# Design review: a minibinder for a PadR family regulator

The starting design is an 88-residue helical minibinder, modelled against a PadR family transcriptional regulator from Kosmotogaceae.

Target sequence: MPFFRRGFGPGKGRGIARIWRAAFILLLLAEKPSHGYELASRLEEFELGSASIGQMGGIYRILTELEAEGLVMAEWDTSEPGPAKKNYRITAKGKMFLSRIADDFKNTKKILDRFIDRHDAIKDS

Starting design: SDIPEEELEKLVDKEMKKLKKLIEKYREPFRKFYRENIPLIREVYRSSIREMIKDAREDGDELSEEDYVRFGLMVFDYLFLKYKKKQQ

Backbone model:
């Protein structure tokens, strides 16, 4: 997965916020199908950063990459007047990948807990 | 990775012209929102397009005309969603 190959290390062309945004987009689509503009609004609820308007380009490009990798699929929605809109849903491959991301987050949480414990032990000395 | 301001303004003008034509297919609440908020829509288009180009350049990716159109419509629909929620 191209956008996950650079997931570690500062300044590697993909920030931690972008990698986490991709993971949360998969999570939100696993909960229910959505249009891209709805996802932008739903991501604001996670409070992971600044306003989603400034990040909508990243959201658009993440969705394009997820579709290209077969992790999500899109159907053109013409049910309302106006230009057709893509309605995204997670695929079986995407659900398997999301489960692996969740496992990686569990491991990361353990590492962060150990870091915090060691830091707090410095304060006790 | 900043786009020159003159190049950005040309892109924004182009996408705003496309939106003007596409809005004719929308129902009245969308068209009313457009007519009453052109400066806002343009400013959000400018900032959003700038960020998308910055993000693409960091990855070494090129953006197509279809990308700009689809992205612009996503931004417009998002703004209308926010506008409609404030009216309630």
């Amino acid at each position: 997965m191209p956008f996950f190959r650079r997931g570690f290390g500062p300044g590697k062309g993909r920030g931690i916020a972008r990698i986490w945004r991709a993971a949360f987009i998969l999570l939100l689509l696993a909960e229910k199908p959505s249009h891209g503009y709805e996802l932008a609004s739903r991501l604001e609820e996670f409070e992971l950063g600044s306003a989603s308007i400034g990040q909508m380009g990243g959201i658009y490009r993440i969705l394009t990459e997820l579709e290209a990798e077969g992790l999500v699929m899109a159907e053109w929605d013409t049910s309302e007047p106006g230009p057709a809109k893509k309605n995204y849903r997670i695929t079986a491959k995407g659900k398997m990948f999301l489960s692996r991301i969740a496992d990686d987050f569990k491991n990361t949480k353990k590492i962060l807990d150990r870091f915090i414990d060691r830091h707090d032990a410095i304060k006790d000395s | 990775s900043d786009i020159p301001e003159e190049e950005l303004e040309k892109l924004v003008d182009k996408e705003m012209k496309k939106l003007k034509k596409l809005i004719e297919k929308y129902r009245e609440p969308f068209r009313k929102f457009y007519r009453e908020n052109i400066p806002l829509i343009r400013e959000v288009y400018r900032s959003s397009i700038r960020e998308m180009i910055k993000d693409a350049r960091e990855d070494g990716d090129e953006l197509s005309e279809e990308d700009y159109v689809r992205f612009g419509l996503m931004v417009f629909d998002y703004l209308f969603l926010k506008y409609k929620k404030k009216q309630q």

Every statement about binding here rests on a computed assessment of a predicted structure, and nothing is measured.

The binder's second helix runs along target residues Ile53 to Arg61 and presents acidic side chains to the target's Arg14, Arg18 and Arg61. Its third helix covers a largely nonpolar patch formed by target Tyr37, Met56 and Tyr60. The end of its first helix and the following loop meet the target's Pro81–Gly82–Pro83 loop. Each mutant is made from the best design so far and compared with it.

## 1. S47E

Binder Ser47, in the second helix, has no consistent contact with the target. Glutamate here is predicted to weaken binding, and the starting design stays. The new side chain only grazes target Ile53 and Gly54, which does not explain the decline.

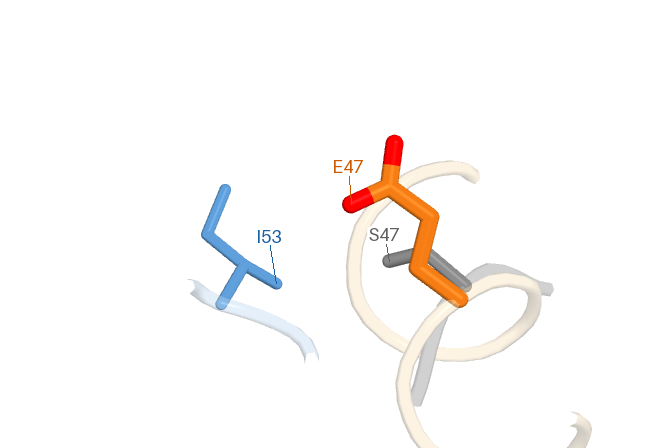
S47E near target Ile53, with the old side chain in gray, the new one in orange and the target in blue. Throughout, dashed lines are the polar contacts of just the one model drawn; the text counts only contacts that most of the models share.

## 2. D55E and F80W

Binder Asp55, in the second helix, forms salt bridges with target Arg18 and Arg61, while binder Phe80, in the third, has no regular partner. Predicted affinity is much lower for this mutant. Glu55 keeps only the bridge to target Arg18, and Trp80 adds no lasting contact. The longer acid may fit the arginines poorly, but neither mutation is tested alone.

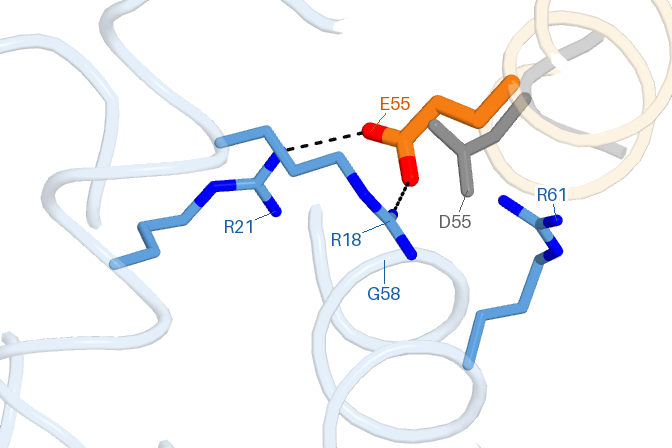
D55E with target Arg18, Arg21, Gly58 and Arg61.

## 3. D55E and R70Y

The same mutation of Asp55 now accompanies one at binder Arg70, a third-helix residue lying against target Tyr60 and Trp76. The pair underperforms in silico. Glu55 bridges to target Arg14 and Arg18, but both it and binder Ala56 lose target Arg61. Tyr70 keeps the aromatic neighbors and reaches target Lys86. Both D55E mutants thus give up contact with target Arg61, a plausible shared cost.

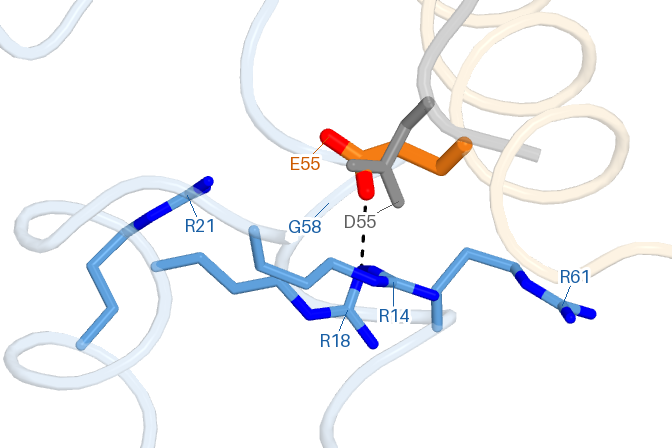
D55E among target Arg14, Arg18, Arg21, Gly58 and Arg61.

## 4. M52S and V75Y

Binder Met52 extends from the second helix to target Gly57, Tyr60 and Arg61, and binder Val75 from the third to target Met56. Together the mutations are predicted to destabilize the complex severely, and the binder cannot be placed reliably. Serine may leave a cavity, tyrosine may crowd a space suited to valine, or both.

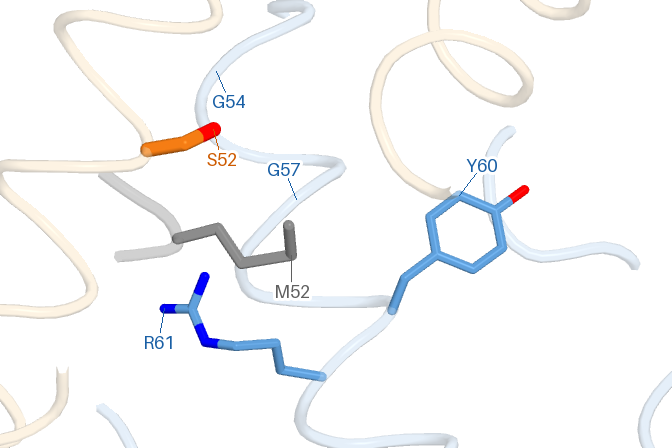
M52S with target Gly54, Gly57, Tyr60 and Arg61.

## 5. L73I

Leu73, in the binder's third helix, rests against target Pro83. Its isomer isoleucine is predicted to be strongly deleterious here. The modelled arrangement is too uncertain to supply new contacts or a reason.

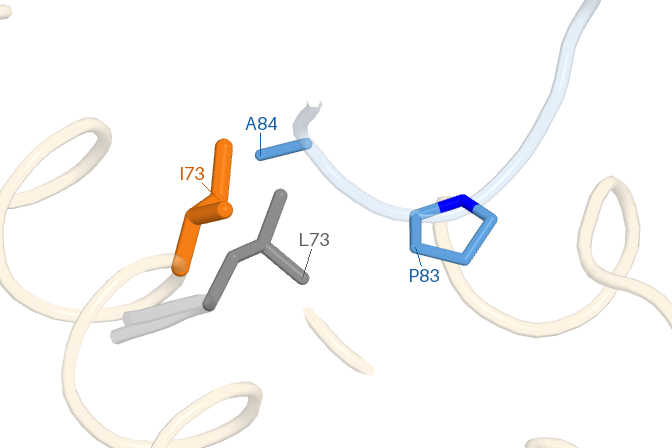
L73I beside target Pro83 and Ala84.

## 6. K85H

Near the end of the third helix, binder Lys85 brushes target Ser41. With histidine, predicted affinity is far lower, and no dependable binding mode emerges. So faint an original contact does not account for so large an effect.

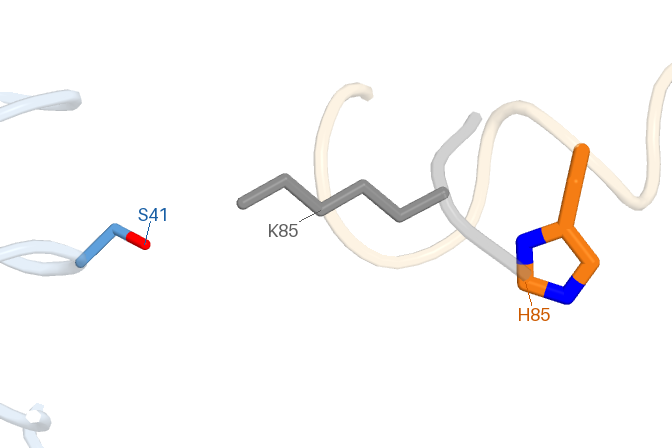
K85H near target Ser41, with the mutant laid onto the earlier design's pose.

## 7. K25A

Binder Lys25 ends the first helix, in marginal contact with target Pro81 and Gly82. Alanine is predicted to be beneficial, and K25A is carried forward. Ala25 touches the same residues just as lightly, while binder Glu51 loses contact with target Gly54. The contacts offer no clear explanation, though alanine's small size and preference for helices might help beside the target loop.

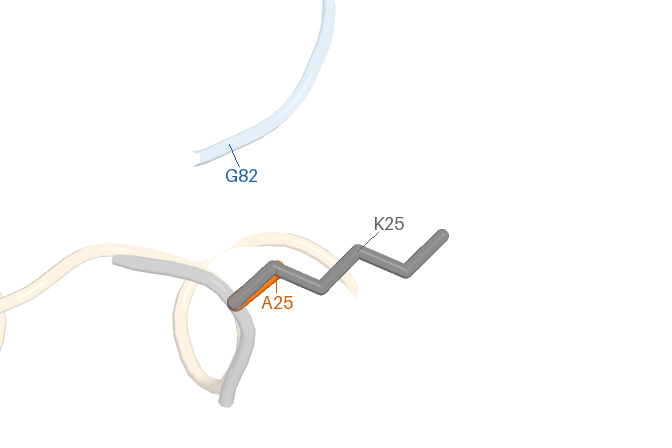
K25A next to target Gly82.

## 8. R70E

Besides lying against target Tyr60 and Trp76, binder Arg70 sits near the like charge of target Lys86. Reversing its charge is predicted to weaken binding sharply. This is despite a new salt bridge to that lysine and a hydrogen bond to target Tyr60. Elsewhere, binder Leu22 loses target Pro83, binder Met74 loses target Tyr37, and binder Phe30 meets the target loop. An attractive local pairing may come at the price of a shifted interface.

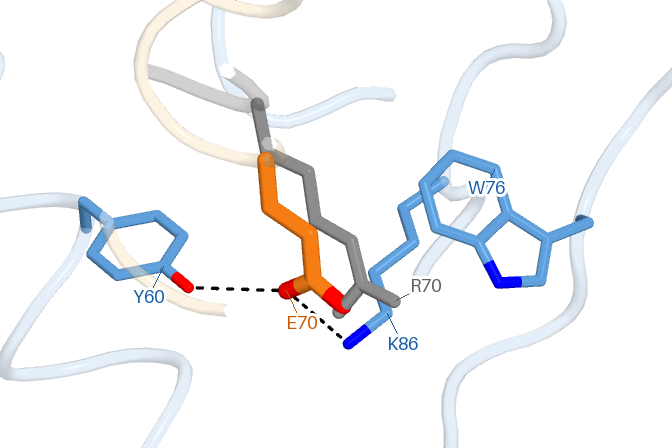
R70E with target Tyr60, Trp76 and Lys86.

## 9. E58K

Binder Glu58, late in the second helix, contacts target Arg14. The lysine mutant underperforms the best design so far in silico. Lys58 finds no stable partner, and binder Leu81 loses target Tyr37. A positive charge probably suits this arginine-rich surface less well than an acid.

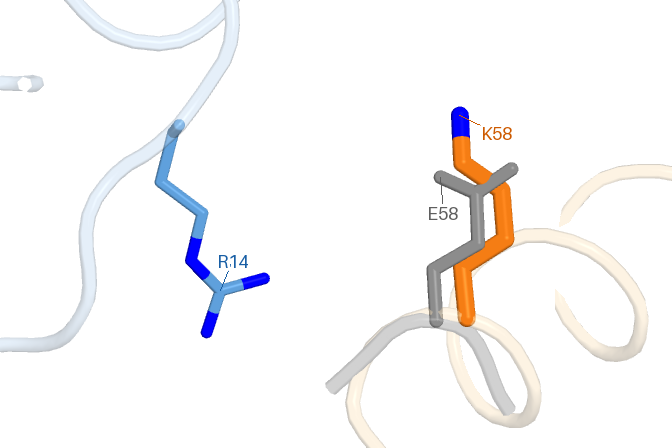
E58K near target Arg14.

## 10. R70G

This mutation removes the binder side chain that lies across target Tyr60 and Trp76. It is predicted to be highly deleterious. Gly70 hardly reaches the tyrosine, and binder Leu22 and Met74 lose the same contacts as with R70E. Lost packing and glycine's tendency to loosen helices may outweigh any relief of charge repulsion.

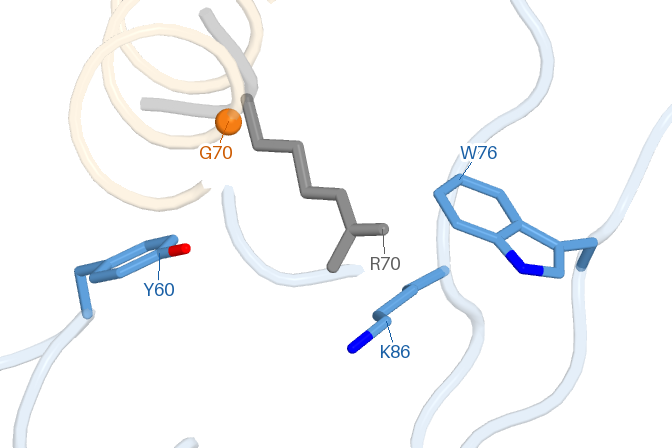
R70G with target Tyr60, Trp76 and Lys86.

## 11. A25L and D67V

Binder Ala25 skims target Pro81 and Gly82, while binder Asp67, in the third helix, hydrogen-bonds to target Tyr60. The double mutant has much lower predicted affinity and no trustworthy placement. Valine's side chain cannot make that hydrogen bond, and leucine may crowd the loop, but their effects cannot be separated.

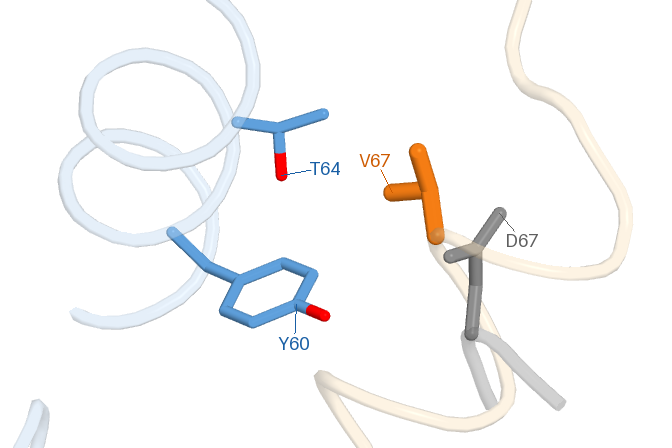
D67V beside target Tyr60 and Thr64.

## 12. V44W and Y78H

Binder Val44, in the second helix, touches target Ile53. Binder Tyr78, in the third, nestles among target Ala40, Ser41, Ile53 and Met56 and hydrogen-bonds to target Glu44 and Ser52. Replacing both is predicted to destabilize the complex greatly, leaving its geometry unresolved. Tryptophan could be too bulky, or histidine too short to do the tyrosine's work.

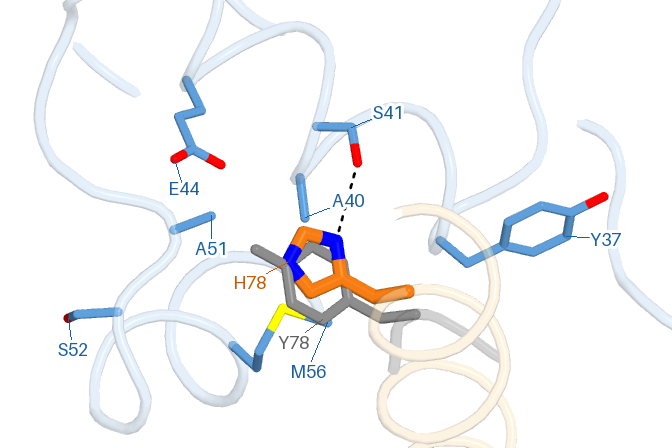
Y78H with target Tyr37, Ala40, Ser41, Glu44, Ala51, Ser52 and Met56.

## 13. S47E

Binder Ser47 still lacks a regular target contact, and S47E is now made with K25A present. This time it is predicted to strengthen binding, and it joins the best design so far. Glu47 has no steady partner either, but binder Glu51, one turn along, regains target Gly54, touches target Gln55 and hydrogen-bonds to the backbone of target Gly57. The benefit may be indirect and, given mutant 1, appears to depend on the surrounding sequence.

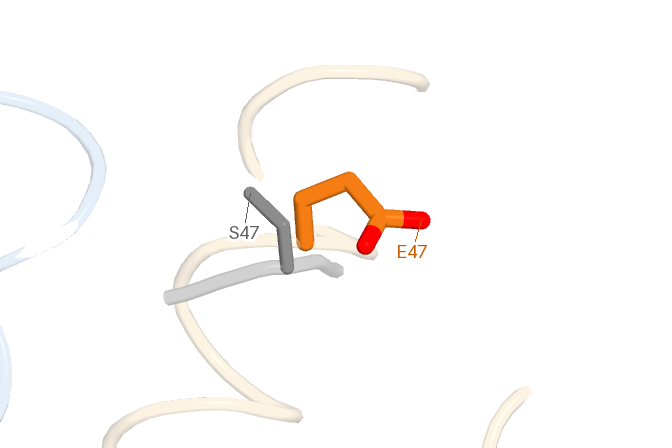
S47E, with no target residue close enough to be drawn.

## 14. A56H and D77N

Binder Ala56, in the second helix, abuts target Arg61. Binder Asp77, in the third, contacts target Tyr37 and forms a salt bridge with target Lys85. This mutant underperforms by a wide margin in silico, and its position on the target is uncertain. Asparagine removes the bridging charge and histidine may crowd the arginine, so either could be responsible.

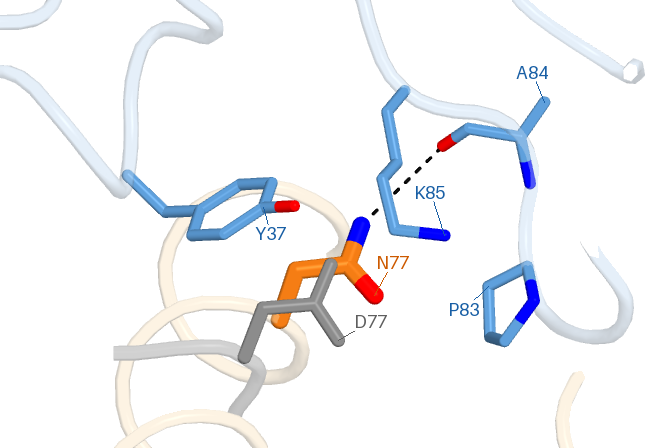
D77N with target Tyr37, Pro83, Ala84 and Lys85.

## 15. K82S

Binder Lys82, in the third helix, forms a salt bridge with target Glu44. Predicted affinity is far lower with serine. Ser82 makes no sustained contact, and binder Glu51 and Tyr78 lose target Gln55 and Tyr37, respectively. The missing charge pair is the simplest likely cause.

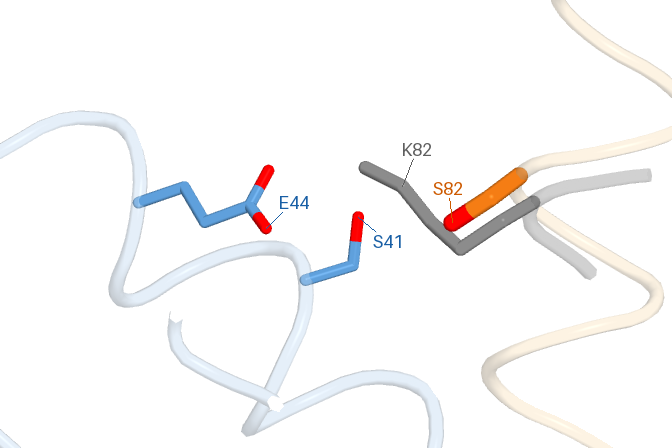
K82S near target Ser41 and Glu44.

## 16. E51N

Binder Glu51 lies along target Gly54, Gln55 and Gly57, hydrogen-bonding to the backbone of target Gly57 and Gly58. Asparagine is predicted to weaken binding substantially. Asn51 reaches only target Gly54, bonding to its backbone, while binder Asp55 loses target Arg18 and binder Ala25 loses target Gly82. The shorter, neutral side chain probably serves the exposed backbone of this glycine-rich stretch less well.

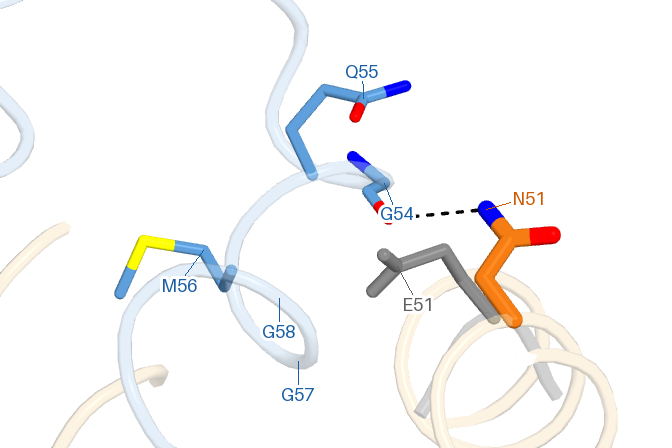
E51N along target Gly54, Gln55, Met56, Gly57 and Gly58.

## 17. R70Y

Binder Arg70, still against target Tyr60 and Trp76, now becomes tyrosine with no accompanying mutation. The change is predicted to be strongly deleterious. Tyr70 keeps both neighbors and adds target Lys86, but binder Leu22 and Ala25 lose contacts with the target loop as binder Phe30 gains them. Phe30 meets that loop in every mutant at position 70, suggesting that arginine influences how the binder seats.

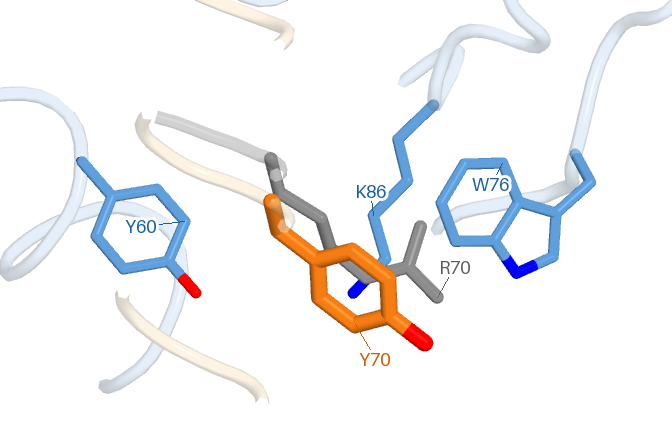
R70Y with target Tyr60, Trp76 and Lys86.

## 18. F71L and L73I

In the third helix, binder Phe71 contacts target Met56, Gly57 and Tyr60, and binder Leu73 contacts target Pro83. The pair is predicted to stabilize the complex and is kept. Leu71 retains only target Met56, and Ile73 stays on the proline. Binder Tyr26 and Phe30 gain target Pro81 and binder Glu43 gains target Ile53, although binder Ala25 and Glu51 each lose a hydrogen bond to the target backbone.

A smaller residue at position 71 may let the helices settle differently. However, K25A and S47E were also absent when L73I was tried in mutant 5, so F71L cannot take sole credit.

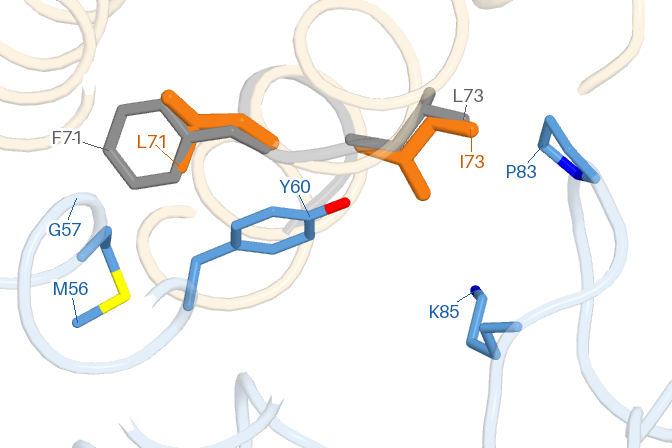
F71L and L73I with target Met56, Gly57, Tyr60, Pro83 and Lys85.

## The best design and what the target wants

The best design overall carries K25A, S47E, F71L and L73I. Its predicted affinity is much higher than the starting design's, and its interface is modelled with confidence.

Final sequence: SDIPEEELEKLVDKEMKKLKKLIEAYREPFRKFYRENIPLIREVYRESIREMIKDAREDGDELSEEDYVRLGIMVFDYLFLKYKKKQQ

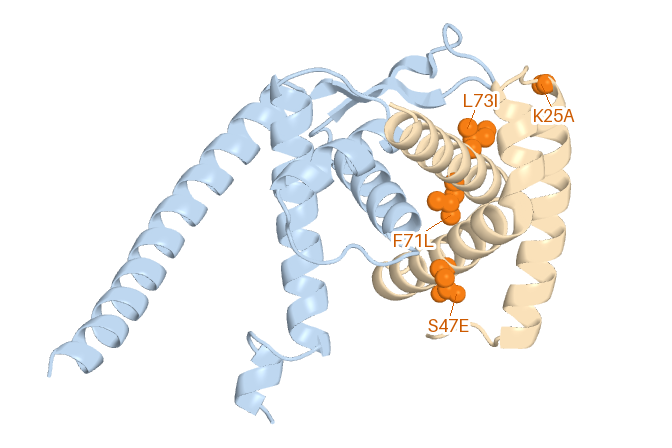
The whole final complex, with the target in pale blue, the binder in pale orange and side chains that differ from the start as orange spheres.

The predictions favor a nonpolar center, with binder Met52, Leu71, Met74, Val75, Tyr78 and Leu81 covering target Tyr37, Met56 and Tyr60. Binder Leu22, Tyr26, Phe30 and Ile73 supply aliphatic and aromatic surfaces for the target's proline-containing loop, with alanine preferred to lysine at binder position 25.

Around that center, they favor complementary polar groups. Binder Asp55, Glu58, Asp59 and Asp61 face the target's arginines, and binder Glu51 reaches the glycine-rich stretch. Binder Asp67 hydrogen-bonds to target Tyr60, and binder Asp77 pairs with target Lys85. Arginine is preferred at binder position 70 despite the nearby positive charge, and lysine at binder positions 82 and 85, although the salt bridge from position 82 is absent in the final model.

The predictions argue against placing a positive charge by the target's arginines, shortening binder Glu51 or Lys82, or trading binder Arg70 for extra local contacts. Large size changes in the center and changes to the interface aspartates also look unfavorable, though that evidence comes from double mutants. S47E and L73I each appear in both favored and disfavored mutants, so they are best judged in the full sequence that will carry them.